Q: The target is a DUF4936 domain-containing protein from Pseudomonadota, or possibly one domain of it: MPCSYYIYYRVAPDKVEDCGPKIRELLAAVEKKTGITGRLLRKRGEPLLWMEVYEHVRDEAQFEWEVADIADQLKVKECLEADTTRHVECFETNA

The starting nanobody, numbered sequentially along the chain, is: QVQLQESGGGLVQAGGSLRLSCAASGTDIEYNGLGWYRQAPGKERELVAGITSSGSIYYADSVKGRFTISRDNAKNTVYLQMNSLKPEDTAVYYCAVRRTRGGYSGSWRVYWGQGTQVTVSS

A: All the structures and binding outcomes discussed here come from computation, with nothing measured.

Q: The first round edits the binder with T52→R in CDR2 and W108→M in CDR3. T52 rests against target A61 and E64, and W108 against target Y5, E64, V67, A68 and V88. What happens?

A: Predicted binding is reduced, so the starting design remains the incumbent. R52 forms salt bridges with target E60 and E64, but M108 gives up target Y5 and V67. Losing the broad tryptophan ring may outweigh the new charge pairs, though neither edit is tested alone.

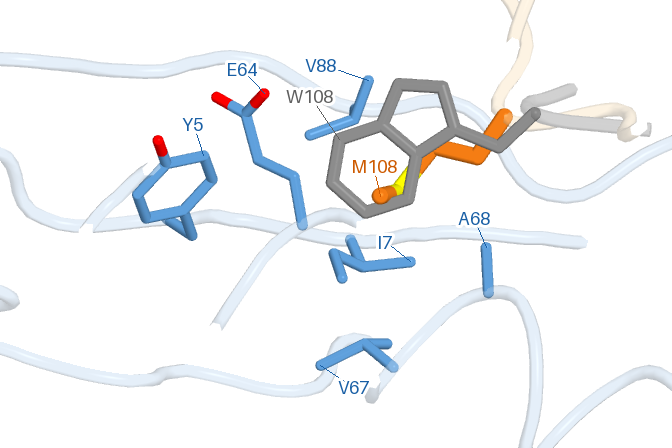
W108→M near target Y5, I7, E64, V67, A68 and V88, with the old side chain gray, the new one orange and target residues blue. The close-ups each come from a single predicted structure, whose polar contacts are dashed; the text goes by what most predictions agree on, which may be fewer bonds.

Q: Next are Y58→K in CDR2 and R98→H in CDR3. Y58 lies against target A61 and Q62, while R98 touches target E64, W65 and A68, forming a salt bridge with E64.

A: The pair is predicted to be severely damaging, and no reliable complex emerges. Losing an aromatic surface or a dependable positive charge could each be responsible.

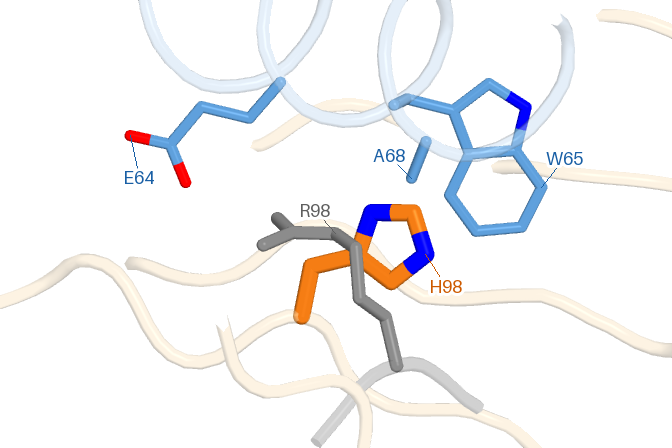
R98→H beside target E64, W65 and A68.

Q: What about V110→I, in CDR3? The valine touches target A68.

A: This is predicted to boost binding, and the variant becomes the incumbent. I110 reaches target W65 and D69 as well as A68. Its extra carbon probably covers more of the helix, although binder R98 loses contact with target A68 and binder W112 its hydrogen bond to target D72.

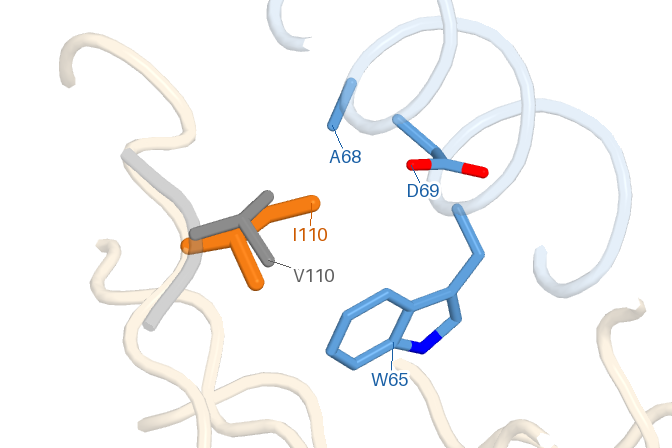
V110→I with target W65, A68 and D69.

Q: And S107→D, where CDR3 leans on target T85?

A: Predicted binding is essentially unchanged, so serine stays. Aspartate keeps the same contact, and its charge gains no evident partner.

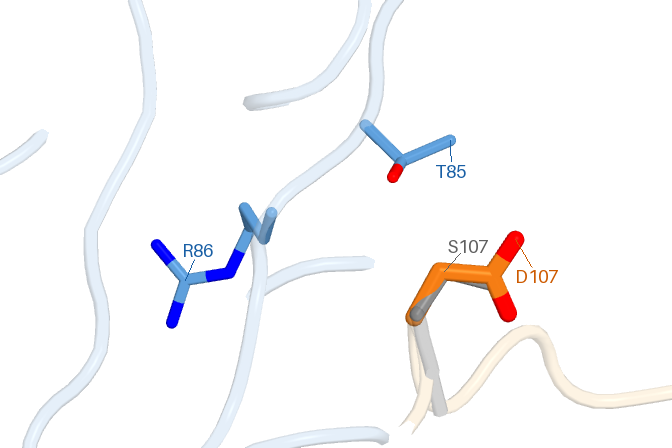
S107→D near target T85 and R86.

Q: G106 in CDR3 makes a backbone-to-backbone hydrogen bond with target V88. How does G106→E fare?

A: It is predicted to be tolerated, without displacing the incumbent. E106 only grazes target R86, H87 and V88, so glycine appears replaceable here, with little to gain from glutamate.

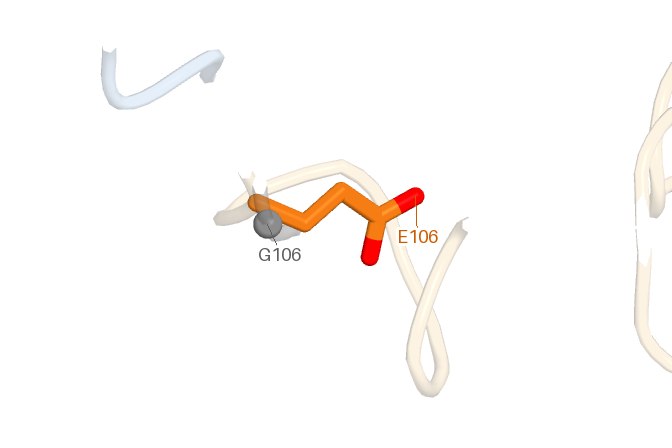
G106→E, with no target residue close enough to draw.

Q: Now G33→L in CDR1 joins S105→T and G106→K in CDR3. G33 brushes target W65, S105 brushes target V88 and E89, and G106 has its backbone bond to V88.

A: Predicted binding is sharply reduced, with no convincing placement of the binder. Added bulk might disturb either loop, but the responsible edit cannot be identified.

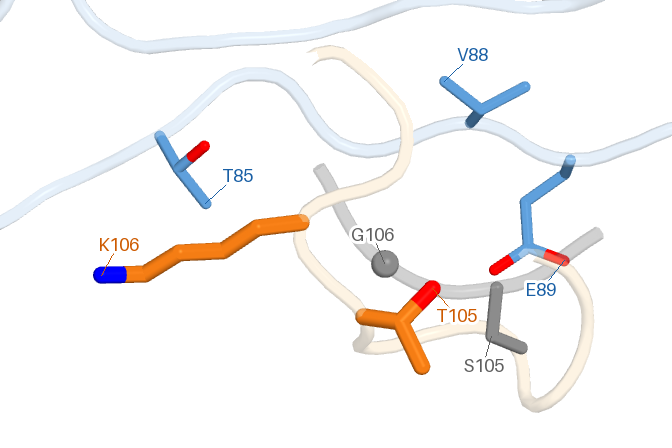
G106→K and S105→T, laid onto the earlier design's pose, with target T85, V88 and E89.

Q: What of G35→V, A96→V and G106→V? G35 in CDR1 skims target W65, A96 in CDR3 sits against it, and G106 bonds to the backbone of target V88.

A: Together they are predicted to diminish binding greatly, leaving the binding mode unresolved. Two branched side chains may crowd target W65, though the valine at 106 could also contribute.

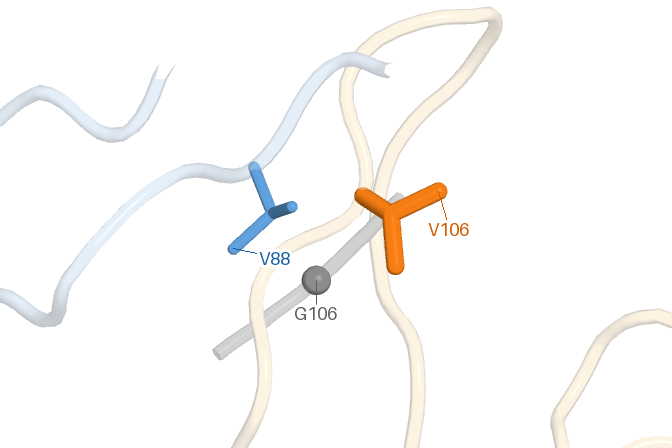
G106→V beside target V88.

Q: T52→Y comes alone, replacing the threonine against target A61 and E64.

A: The edit is predicted to be highly damaging, and no dependable pose is found. A large, rigid ring probably does not fit so close to the helix.

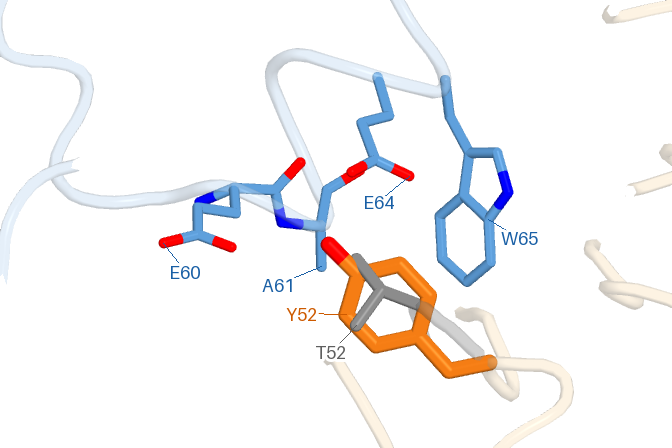
T52→Y with target E60, A61, E64 and W65.

Q: How about R98→Y? The arginine touches target W65 and forms a salt bridge with target E64.

A: Predicted binding holds steady, and arginine is retained. Y98 still contacts W65 and hydrogen-bonds to E64, while binder W112 regains its bond to target D72. A positive charge at 98 therefore seems dispensable if the replacement can serve both neighbours.

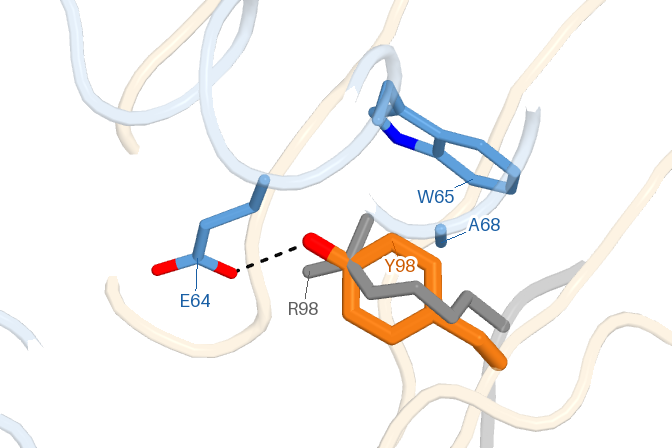
R98→Y near target E64, W65 and A68.

Q: The next round pairs T52→I with S54→R in CDR2. T52 contacts target A61 and E64, and S54 hardly reaches target E60.

A: Predicted binding is improved, giving a new incumbent. I52 adds contact with target E60, and R54 forms salt bridges with both E60 and E64. Compact packing beside a complementary charge plausibly suits this acidic patch, though the credit cannot be divided. The gain comes despite lost backbone bonds from binder L34 to target W65 and binder G106 to target V88.

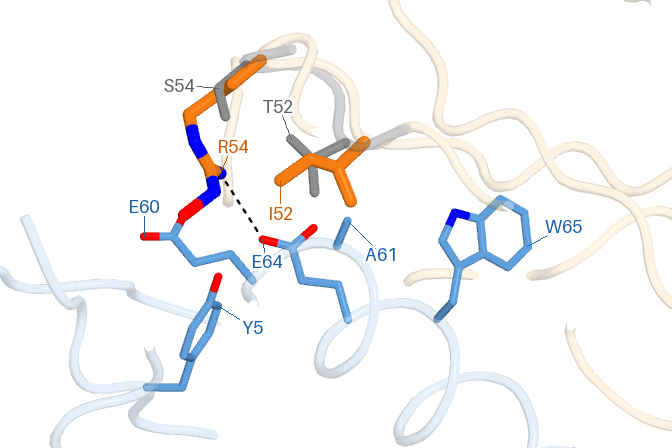
T52→I and S54→R with target Y5, E60, A61, E64 and W65.

Q: What do G33→Y and I51→D do? G33 lightly touches target W65, and I51 in CDR2 bonds to it through the backbone.

A: They are predicted to diminish binding and are dropped. Y33 settles against W65 and D51 keeps the backbone bond, but binder W108 loses target Y5. Isoleucine at 51 usually faces a nanobody's core, so a charge there may unsettle the fold; the contacts alone give no clear explanation.

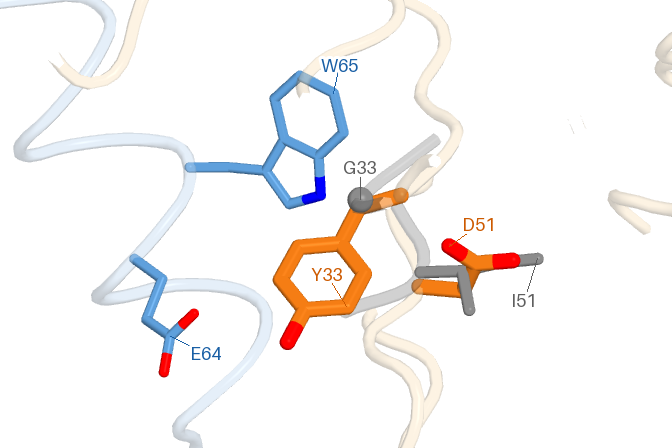
I51→D and G33→Y near target E64 and W65.

Q: And G103→R, at a CDR3 position with no lasting target contact?

A: Predicted binding is about the same, so the incumbent stands. The arginine finds no stable partner either.

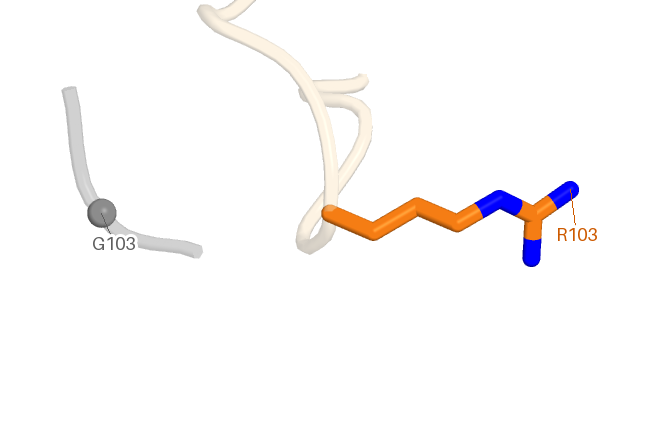
G103→R, with the old binder laid onto the new pose and no target residue close enough to draw.

Q: G35→P alters the glycine that skims target W65. What is the result?

A: It is predicted to be very damaging, with no credible complex. Proline restricts the backbone and removes its amide hydrogen, which may distort the strand beside W65.

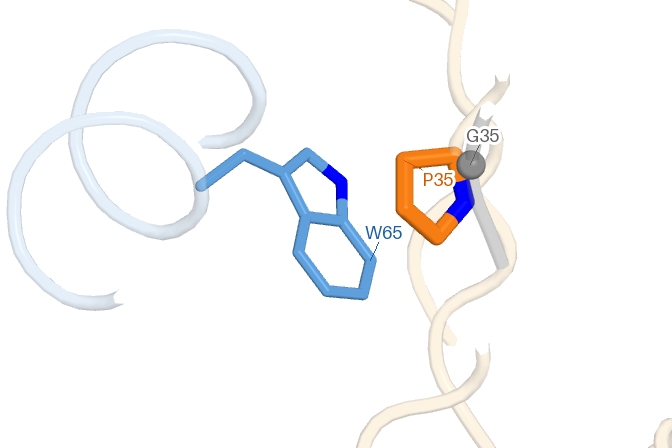
G35→P beside target W65.

Q: What about G35→S, at that same light contact?

A: Serine is predicted to be tolerated, though it is not adopted. It fits against target W65, suggesting room for a small side chain that leaves the backbone undisturbed.

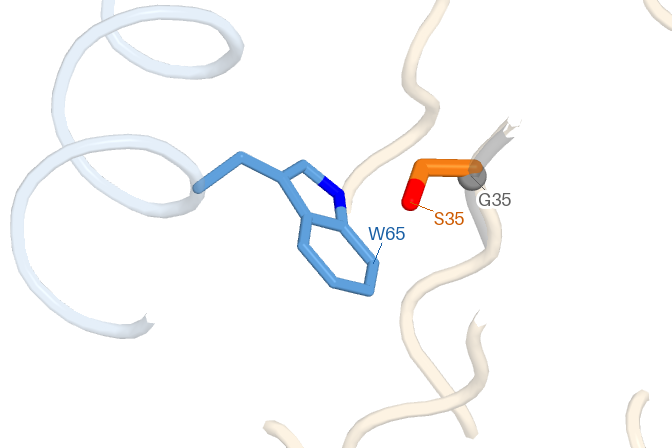
G35→S beside target W65.

Q: Then comes S105→R, where the serine just brushes target V88.

A: Predicted binding hardly moves, and serine stays. R105 bonds backbone to backbone with V88, which needs no particular side chain. Binder Y104 also gains contacts with target Y5 and E64, without evident benefit.

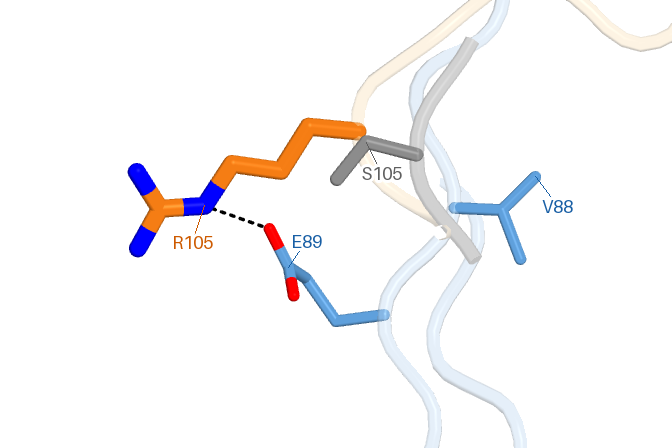
S105→R near target V88 and E89.

Q: I57→T in CDR2 arrives with R101→T and R109→N in CDR3. I57 grazes target A61, and neither arginine has a steady contact.

A: The combination is predicted to be advantageous and becomes the incumbent. N109 hydrogen-bonds to target T85, while T57 still only grazes A61 and T101 stays free. Binder Y37 trades its bond to the backbone of target W65 for one to D69, binder Y58 gains a bond to target E66, and binder R45 loses salt bridges to target D69 and D72.

In the starting design, R109 lies near the like charge of target K77, so a neutral residue may suit that spot. No single edit can be credited, however.

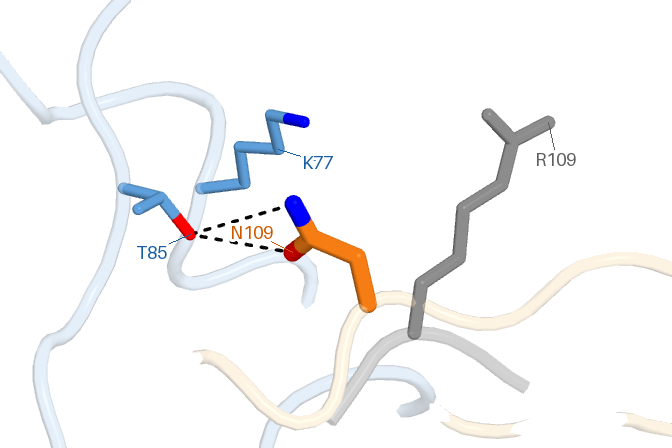
R109→N with target K77 and T85.

Q: What follows from L34→F and I52→N? L34 in CDR1 has slight contact with target W65, and I52 lies against target E60, A61 and E64.

A: Predicted binding is greatly reduced. F34 makes a backbone bond to W65, and N52 hydrogen-bonds to E64 but loses E60. The bonds from binder Y37 to target D69 and binder Y58 to target E66 disappear. Poorer packing at 52 or extra bulk at 34 may shift the binder.

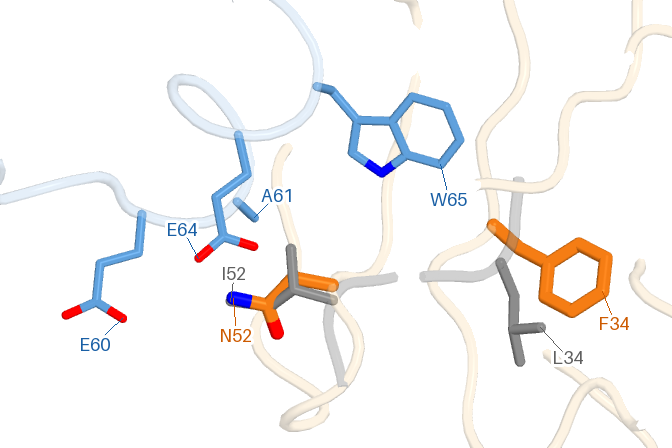
I52→N and L34→F near target E60, A61, E64 and W65.

Q: S107→D returns on the current incumbent, where the serine still rests on target T85.

A: Predicted binding is effectively unchanged, and the edit is left out. D107 adds a hydrogen bond to T85 and binder W108 one to target E64, but binder R54 loses its salt bridge with E64. These changes may cancel.

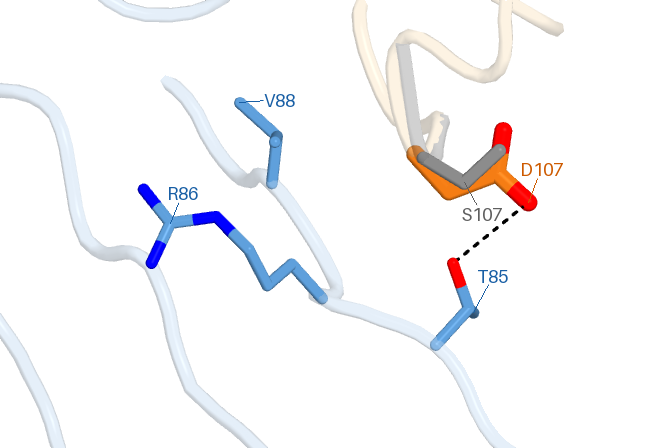
S107→D with target T85, R86 and V88.

Q: And L34→M with G103→R? L34 skims target W65, and G103 has no persistent contact.

A: Both together are predicted to be tolerated, and the incumbent remains. M34 likewise skims W65 and R103 stays unengaged, so the interface gains little.

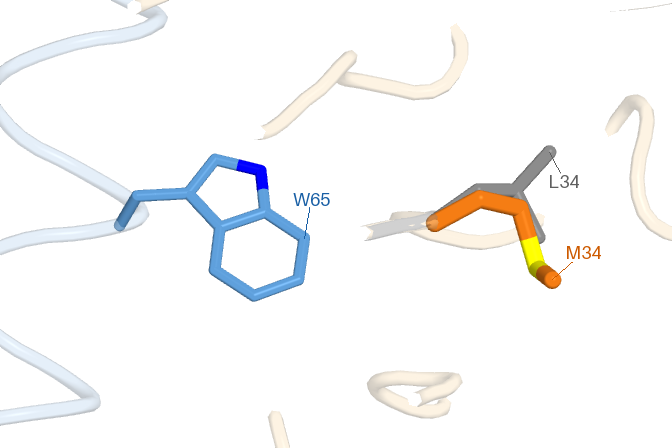
L34→M beside target W65.

Q: Which design comes out best overall?

A: The one carrying T52→I, S54→R, I57→T, R101→T, R109→N and V110→I. Its predicted binding is greatly improved over the start, and its interface is modelled with confidence: QVQLQESGGGLVQAGGSLRLSCAASGTDIEYNGLGWYRQAPGKERELVAGIISRGSTYYADSVKGRFTISRDNAKNTVYLQMNSLKPEDTAVYYCAVRRTTGGYSGSWNIYWGQGTQVTVSS

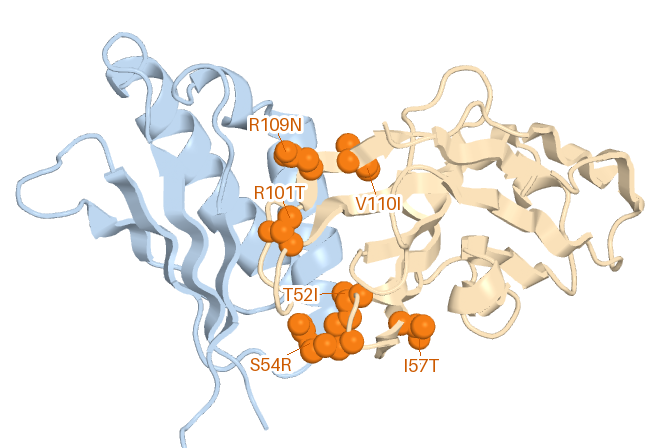
The whole final complex, with the target pale blue, the binder pale orange and side chains that differ from the start as orange spheres.

Q: What does this target want from a binder?

A: The predictions favor close coverage of the helix around target W65, which binder Y37, L47 and R98 contact and the backbone of binder I51 hydrogen-bonds to. Isoleucine is preferred to valine at binder position 110. Binder W108 spans target Y5, I7, E64, V67, A68 and V88, suggesting a need for a large aromatic side chain.

The helix's acidic residues suit positive charges and hydrogen-bond donors: binder R54 meets target E60 and E64, R98 meets D72, and the tyrosines at 58 and 37 meet E66 and D69. A compact, branched residue appears to suit binder position 52. Along the target's T85 to E89 stretch, the favored design uses small or neutral polar residues, with binder S105 bonding to E89, G106 to the V88 backbone and N109 to T85.

The predictions argue against tyrosine at binder position 52 and proline at 35. More tentatively, since these appear only in combinations, they discourage shrinking W108, charging position 51, replacing Y58 and adding bulk at 33, 35 or 96. Extra charge at 103 or 107 brings no predicted gain.